# Side-chain replacements in a minibinder against a DUF6884 protein

A loop tyrosine, touched by several residues along one binder helix, marks this site on a DUF6884 domain-containing protein from Bacillales. The site consists largely of loops, and the binder is an 83-residue helical minibinder. All structures and binding outcomes here are computed predictions, not measurements.

Target sequence: MVPLCIIPCGKKKIWDLDPEAGAVYAKDAYQGTLHHKCRKYAEANGCDWTILSARHGFLLPYDIVPENYDTGFHFPKDQIIADAALTQQWQDKNLYATDTLVLLTGKKHEKVLERVLSQPEQYEWQKPLQGCRGIGDILQRLDLLSSTNT

Starting binder sequence: MKLSKTVRDMIRILDELMEMLRAEGDPAYNPLISRLERHKKYLIKNAGGDEEELVEQFNRQIRNIGEQYENVSAEVERRRRRQ

Here is the predicted structure of the unmutated complex.
């Protein structure tokens, strides 16, 4: 089965560049360098990708993001998406239909996944960014891993 | 390891949908084709399991794919109008 990459949103969004953009597709909403390099990695390695958002949950490329937001998983529990909603999206969006999860997000997102998946041990977990010591190291590794798969 | 008629029918529907999307010829549909292919392999892998659950999962996927198709086709049509 095609691997599924779990990628981050990042802070920079389309509404920072165009405040009147209105509702956009998830593939167009996130403008940060880390987000874009994660997408390049997924495309170069033949993976499907989904965004894990603290406000919207799992977003597929053509899911609608209706407006700007500034929510992270570090926010109070009552201000982020509920675990039950994430579990439901995992089923509704058929994200379970893979053998391999490629985690391009940090430890907070990893713990969310472990909590909301019914059988997380069924997947092969790949963590290509494990051991990186900061954003500069992460971006450099993503560039390397994306360029070697041409 | 024989597939039930229900599982075979679901696989046939997925194959038909993938064929339809491939015939569109636009790479914007590739994520949907990939999702359908992943679900087909999932059905084959889990065919000996709870069939009622497999049908429920399939029905939810078909609904979600339909919603995504409308979004993708709107994007494709928008790009063609700019040309």
């Amino acid at each position: 089965m095609v691997p599924l990459c779990i990628i981050p949103c990042g802070k920079k969004k389309i509404w920072d560049l165009d405040p009147e953009a209105g509702a956009v597709y998830a593939k167009d909403a996130y403008q940060g360098t880390l987000h874009h390099k994660c997408r390049k990695y997924a495309e170069a390695n033949g993976c499907d990708w989904t965004i894990l958002s603290a406000r919207h949950g799992f977003l597929l490329p053509y899911d609608i993001v209706p407006e700007n937001y500034d929510t992270g998983f570090h926010f109070p529990k009552d201000q982020i998406i509920a675990d039950a909603a994430l579990t439901q999206q995992w089923q509704d969006k058929n994200l379970y239909a893979t053998d391999t999860l490629v985690l391009l997000t940090g430890k907070k997102h990893e713990k969310v996944l472990e909590r909301v998946l019914s059988q997380p041990e069924q997947y092969e977990w790949q963590k290509p960014l494990q051991g990186c010591r900061g954003i500069g190291d992460i971006l450099q590794r993503l560039d390397l891993l994306s360029s070697t798969n041409t | 390891m024989k597939l039930s008629k229900t599982v075979r029918d679901m696989i046939r529907i997925l194959d038909e949908l993938m064929e339809m999307l491939r015939a569109e010829g636009d790479p914007a549909y590739n994520p949907l084709i990939s999702r359908l292919e992943r679900h087909k392999k999932y059905l084959i892998k889990n065919a000996g399991g709870d069939e009622e659950e497999l049908v429920e999962q399939f029905n939810r996927q078909i609904r979600n794919i339909g919603e995504q198709y409308e979004n993708v086709s709107a994007e494709v049509e928008r790009r063609r109008r700019r040309q």

The tyrosine is target Y62. Binder helix 3 passes over it and target Y25, while helix 2 faces target M1, V2, D48 and the stretch from K93 to D99. Each round applies one or more replacements to the running best, initially the starting design. Residues belong to the binder unless assigned to the target.

## Helices 2 and 3 across the target loops

Round 1 introduces P31I/E37S/K41R on helix 2. Neither P31 nor E37 has a stable partner, and K41 lies against target M1. The variant behaves as an improved binder in the prediction and becomes the running best. I31 reaches target P61 and Y62, S37 makes no lasting contact, and R41 stays on target M1. The new hydrophobic contact at position 31 is a plausible contributor, although the three replacements are not tested separately.

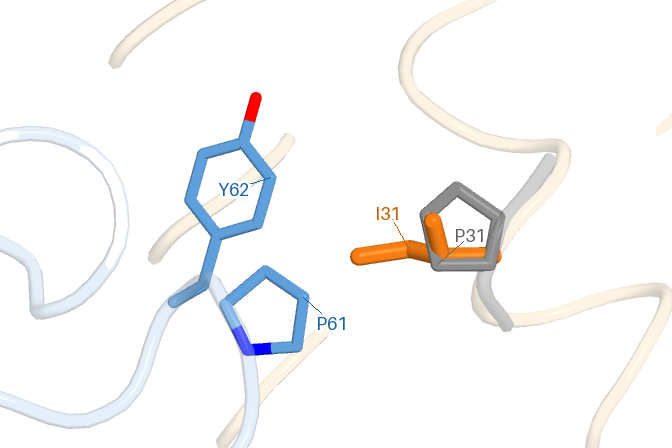
P31I beside target P61 and Y62, with the old side chain in gray, the new one in orange and target residues in blue. Each close-up shows one of several predicted models, with close polar atoms joined by dashes; the text follows the consensus of the predictions, so the two can differ.

Round 2 places R60F/N64E/Q68L on helix 3. R60 forms a salt bridge with target D92, N64 grazes target L60, D92 and K93, and Q68 touches target Y62 while hydrogen bonding to target D63. According to the structural model, the combination greatly decreases binding, and it is discarded. No reliable binding geometry emerges. Lost polar bonds and a new negative charge near an aspartate may both contribute.

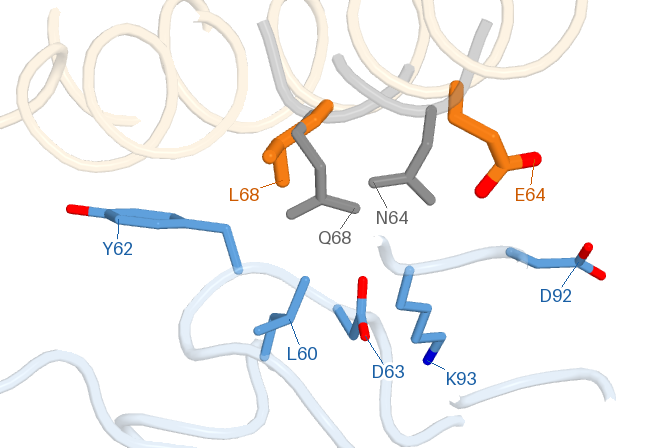
Q68L and N64E with target L60, Y62, D63, D92 and K93.

Round 3 tests N71Y, further along helix 3. N71 contacts target Y25 and Y62, hydrogen bonding to the former through its own backbone and also to the backbone of the latter. The binder bearing N71Y is predicted to stick far worse than the running best, and it cannot be placed with confidence. A compact amide probably suits this close approach to the target backbone better than a large ring.

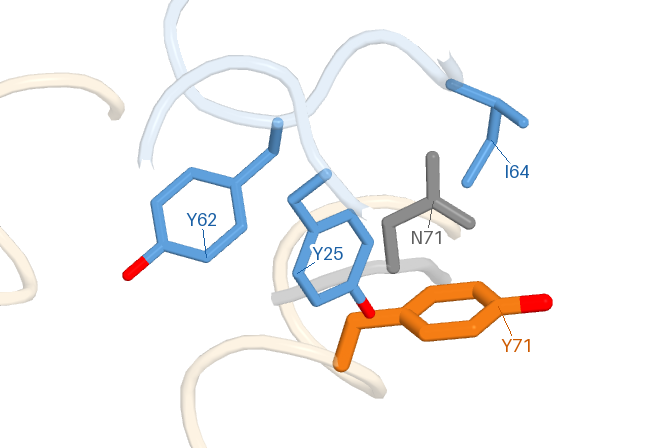
N71Y with target Y25, Y62 and I64.

Round 4 applies R60M alone, replacing the helix 3 arginine paired with target D92. The computed verdict is severe impairment, with no dependable pose. Both variants with a nonpolar residue here fare badly, which suggests that a charged or polar side chain matters at position 60 in this version of the binder.

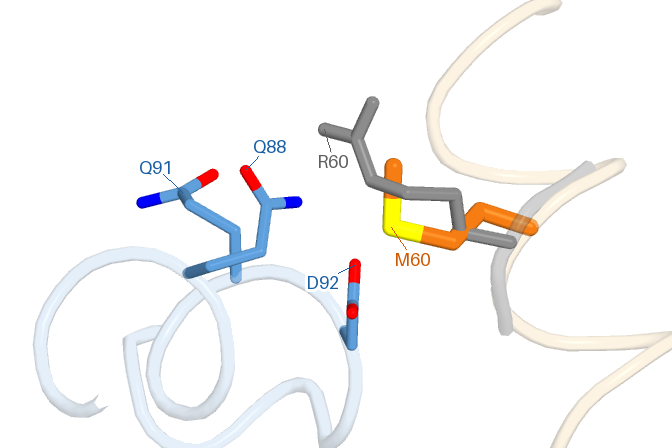
R60M with target Q88, Q91 and D92.

Round 5 makes R38K on helix 2. R38 rests on target V2, forms a salt bridge with target D48 and hydrogen bonds to the backbone of target N94 and A97. Set against the running best, the variant is far inferior in predicted binding, and its position on the target is unresolved. Charge alone appears insufficient: lysine lacks the flat guanidinium group that lets arginine bond to several spread-out acceptors.

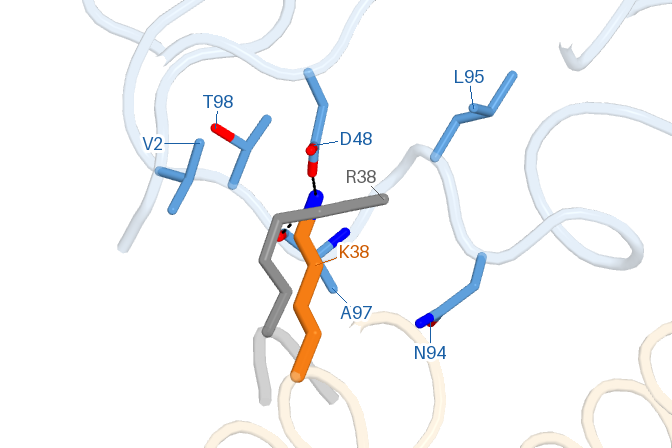
R38K with target V2, D48, N94 and A97.

Round 6 examines V72L, at a helix 3 valine that sits against target Y62. As a result of this replacement, much of the modelled affinity is lost. There is no trustworthy pose from which to read new contacts. Both residues are hydrophobic, so the likely issue is shape, with the longer leucine fitting poorly against the ring.

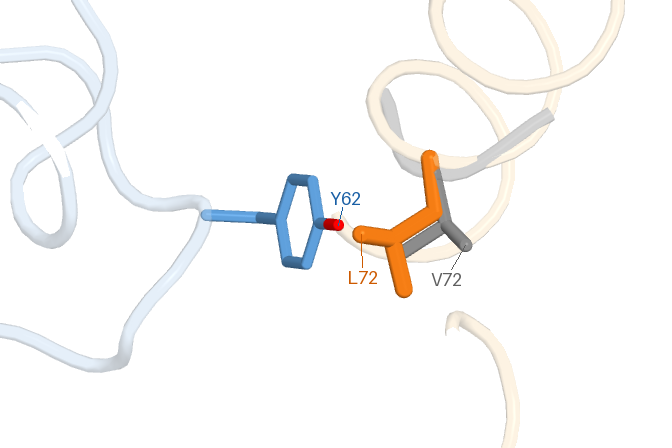
V72L laid onto the earlier design's pose, beside target Y62.

Round 7 combines R41V/N71E/V72I across both helices. R41 touches target M1, N71 bonds with target Y25 and Y62, and V72 also meets target Y62. The variant is modelled as a badly compromised binder without a settled orientation. Glutamate cannot donate hydrogen bonds as the asparagine side chain can, but either of the other changes could also be responsible.

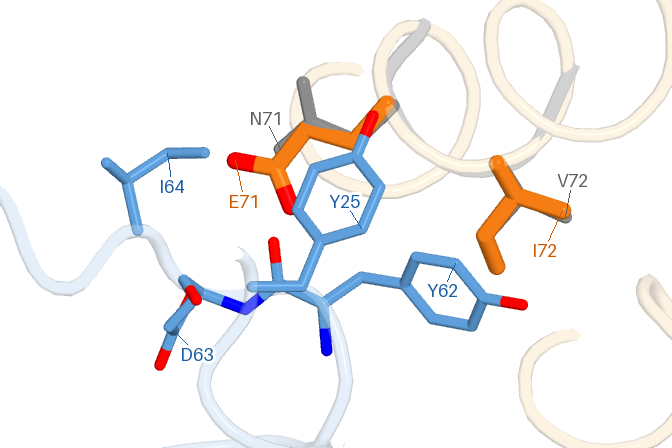
N71E and V72I laid onto the earlier design's pose, with target Y25, Y62, D63 and I64.

Round 8 introduces R38I at the arginine linking target V2, D48, N94 and A97. The model indicates a steep decrease in binding and offers no reliable complex. Isoleucine supplies neither charge nor side-chain hydrogen bonds. Together with R38K, this suggests that the site depends on the full polar network of arginine.

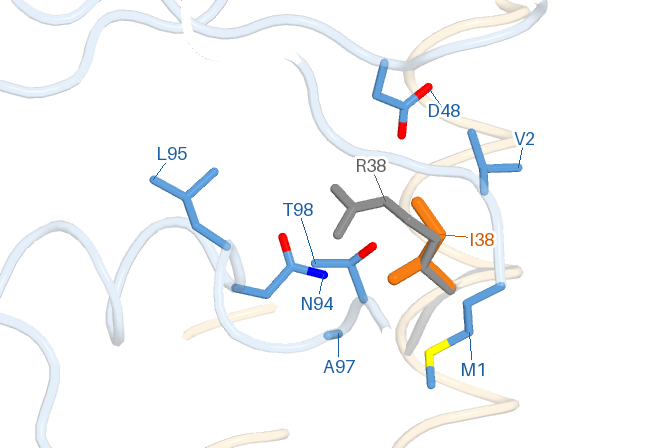
R38I laid onto the earlier design's pose, with target V2, D48, N94 and A97.

Round 9 tests K45A on helix 2, where K45 forms a salt bridge with target D99. The binder bearing it is expected to stick far worse than the running best, which is still the round 1 design. Its placement is uncertain, and the simplest inference is that the ion pair helps secure this end of the helix.

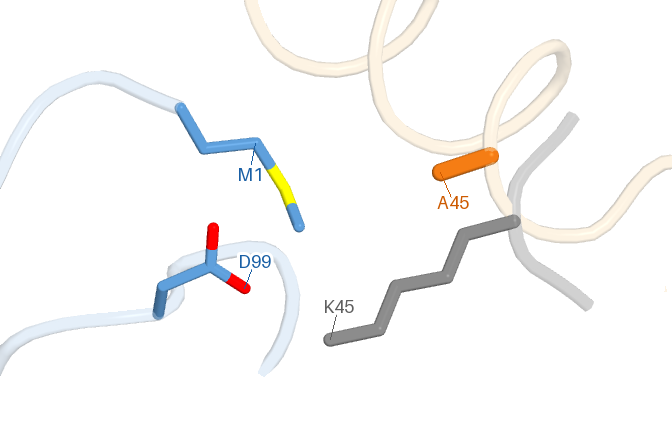
K45A with target M1 and D99.

Round 10 pairs R35Q/K45S on helix 2. R35 hydrogen bonds to target N94, and K45 pairs with target D99. With both replacements introduced, the predicted verdict is impairment, and neither is kept. Q35 only brushes target D48 and L60, and S45 scarcely reaches target M1. Elsewhere, N64 gains a hydrogen bond to the backbone of target D92, while Q68 loses its bond to target D63. The missing lysine may again matter, though it is unclear why the penalty is milder than for K45A.

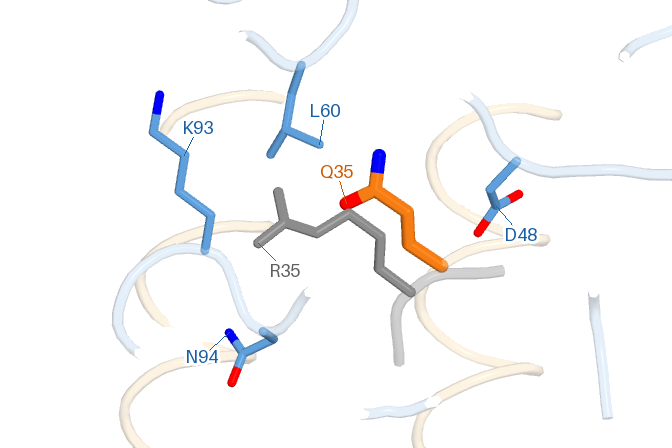
R35Q with target D48, L60, K93 and N94.

## The contact face and the scaffold behind it

Round 11 makes Q61Y on helix 3, where Q61 lies against target N94. Compared with the running best, predicted binding is essentially indistinguishable, and Q61 stays. Y61 keeps the same partner. R35 and N64 gain contacts with target K93, as does Q68 with target L60, but the salt bridge from R60 to target D92 disappears. These changes may offset one another, so that bridge seems dispensable in some settings.

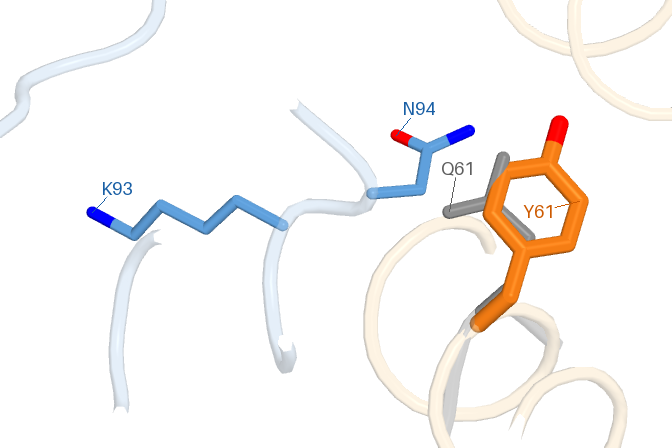
Q61Y with target K93 and N94.

Round 12 moves to helix 1 with I13T, at a residue that has no persistent target contact. Predicted affinity is gained, and the variant becomes the running best. T13 makes no stable contact either, so the interface does not explain the gain. An indirect effect on the arrangement of the helices is possible.

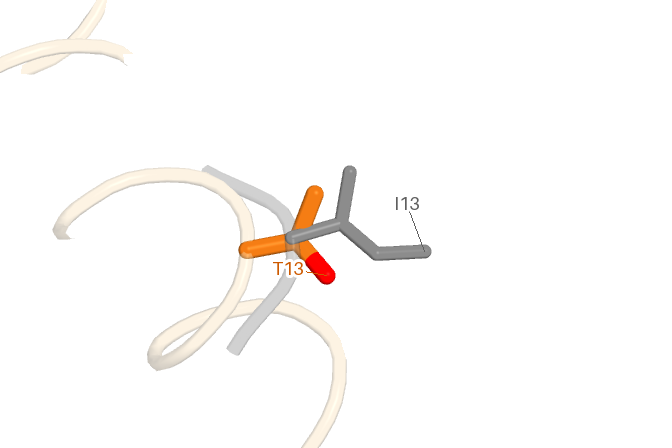
I13T, with no target residue close enough to be drawn.

Round 13 applies R41Y to the helix 2 arginine resting on target M1. The variant behaves as a severely compromised binder in the model and is dropped. Y41 still touches target M1, but S34 loses its hydrogen bond to target D48, and H39 leaves target Y96. R35 gains contacts with target D48 and L60, and R60 bonds to the backbone of target Q91. The bulky ring may shift helix 2 into a less favorable position.

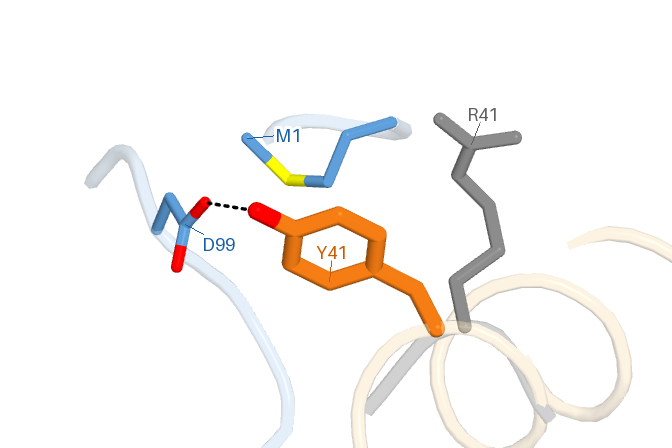
R41Y with target M1 and D99.

Round 14 introduces M20R/E53L, on helices 1 and 3 respectively. Neither original residue consistently touches the target. According to the structural model, the pair increases binding, and both are carried forward. The new side chains also lack stable target partners, although R35 regains a hydrogen bond to target N94. The benefit is presumably indirect and cannot be assigned to either replacement.

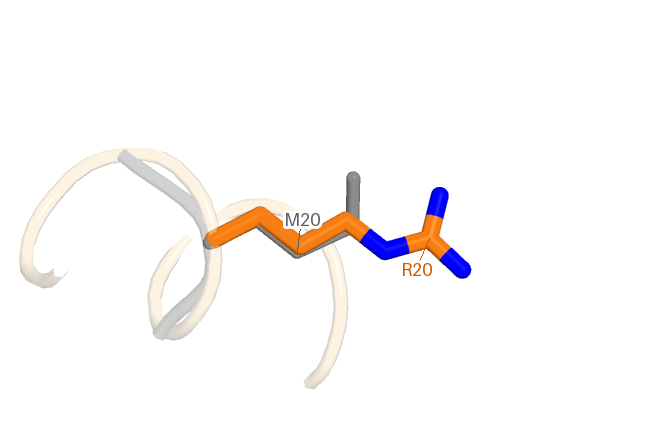
M20R, with no target residue near enough to show.

Round 15 combines H39M/Y42F/Q68N. On helix 2, H39 meets target Y96, and Y42 meets target Y96 and A97. On helix 3, Q68 touches target Y62 and bonds to target D63. This binder is predicted to stick worse than the running best and is set aside. M39 moves to target N94, F42 retains only target Y96, and N68 retains only the bond to target D63. R35 and Q57 rearrange their contacts, R38 leaves target V2, and E75 loses its salt bridge to target K27. Looser packing at several points is a reasonable explanation.

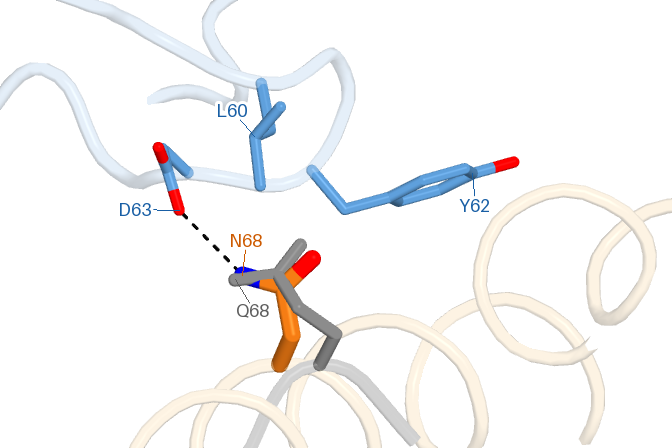
Q68N with target L60, Y62 and D63.

Round 16 tests Q61L, again at the glutamine lying against target N94. The computed verdict is improvement, and L61 joins the running best. Its partner is unchanged, so the contacts alone give no explanation. Leucine may fit more snugly or stabilize helix 3, an advantage that the larger tyrosine apparently does not offer.

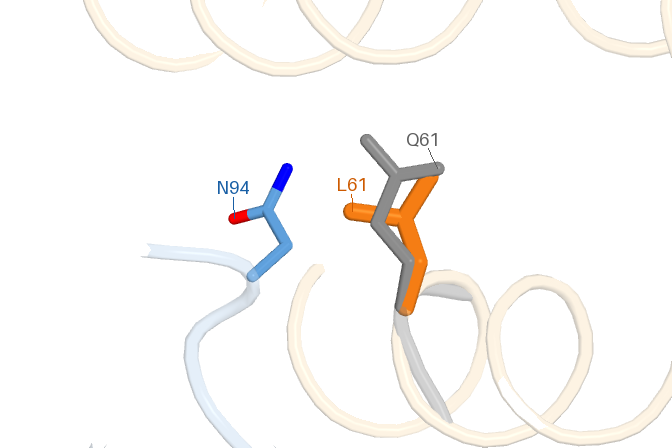
Q61L beside target N94.

## Helix 2 from the target's N terminus to Y62

Round 17 makes R41M at the arginine touching target M1. Set against the running best, the variant shows about the same predicted binding, and R41 is retained. M41 preserves the contact. Since methionine is tolerated and tyrosine is not, a long, flexible chain probably matters more here than positive charge.

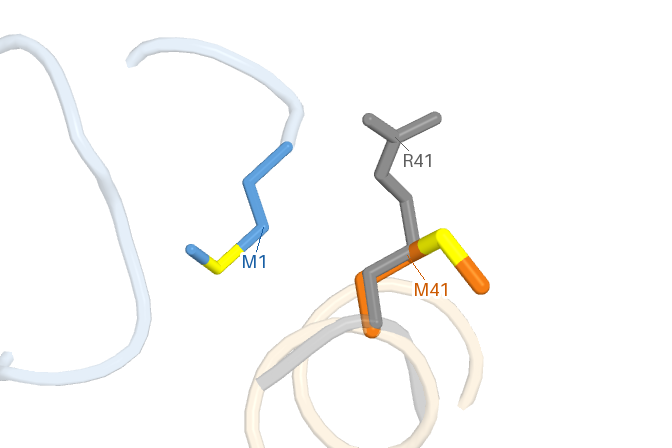
R41M beside target M1.

Round 18 introduces A28E early in helix 2, where A28 makes only glancing contact with target Y62. Modelled affinity is neither appreciably gained nor lost, and the replacement is not adopted. E28 lies against target Y62 and hydrogen bonds to it. Meanwhile, E75 loses its own bond to that tyrosine, its contact with target Y25 and its proximity to the like-charged target D28. One glutamate seems to take over from another with little net effect.

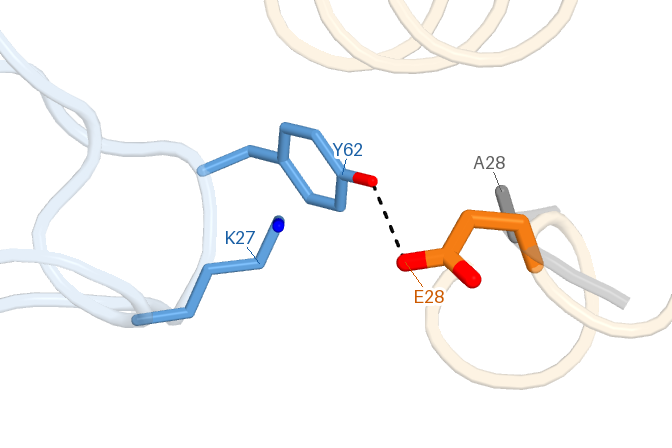
A28E with target K27 and Y62.

Round 19 applies R38S/R41L. R38 holds its network with target V2, D48, N94 and A97, and R41 rests on target M1. The variant is predicted to be a heavily compromised binder and is rejected. S38 only skims target A97, L41 has no stable partner, and E75 no longer bonds to target Y62 or sits near target D28. Loss of the R38 network fits the earlier results at that position, although R41L may add to the cost.

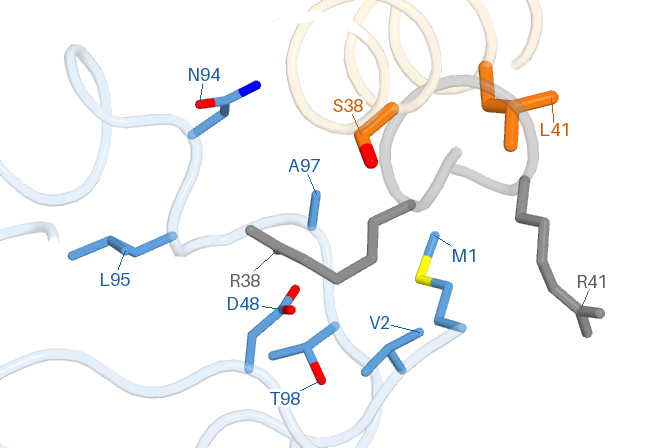
R38S and R41L with target M1, V2, D48, N94 and A97.

## The interface as a whole

The best design overall comes from round 16 and carries I13T/M20R/P31I/E37S/K41R/E53L/Q61L. Its predicted binding is far better than that of the starting design, and its interface is modelled with confidence.

Final binder sequence: MKLSKTVRDMIRTLDELMERLRAEGDPAYNILISRLSRHKRYLIKNAGGDEELLVEQFNRLIRNIGEQYENVSAEVERRRRRQ

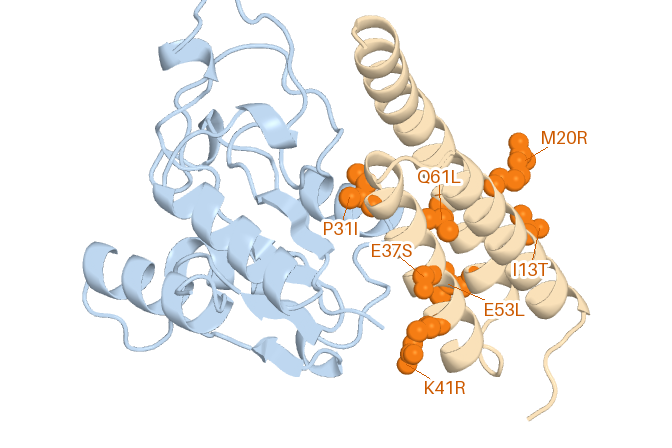
The final complex, with the target in pale blue, the binder in pale orange and side chains that differ from the start as orange spheres.

On helix 2, the predictions favor arginine at 38, joining target D48 to the backbone of target N94 and A97, and lysine at 45 opposite target D99. Position 41 suits a long, flexible side chain against target M1. The favored design also places hydrophobic I31 on target P61 and Y62, bonds S34 and R35 to target D48 and N94 respectively, and sets H39 and Y42 on target Y96, although none of these is tested alone.

On helix 3, the predictions favor leucine at 61 and compact N71 and V72 at the target's tyrosines, with Q68 and E75 supplying polar contacts nearby. R60 is best retained, even though it has no stable target contact in the final model. Positions away from the interface also merit attention, given the gains from I13T and M20R/E53L. The predictions disfavor replacing R38, even with lysine, as well as shortening K45, making position 60 nonpolar, enlarging V72, and placing tyrosine at 41 or 71.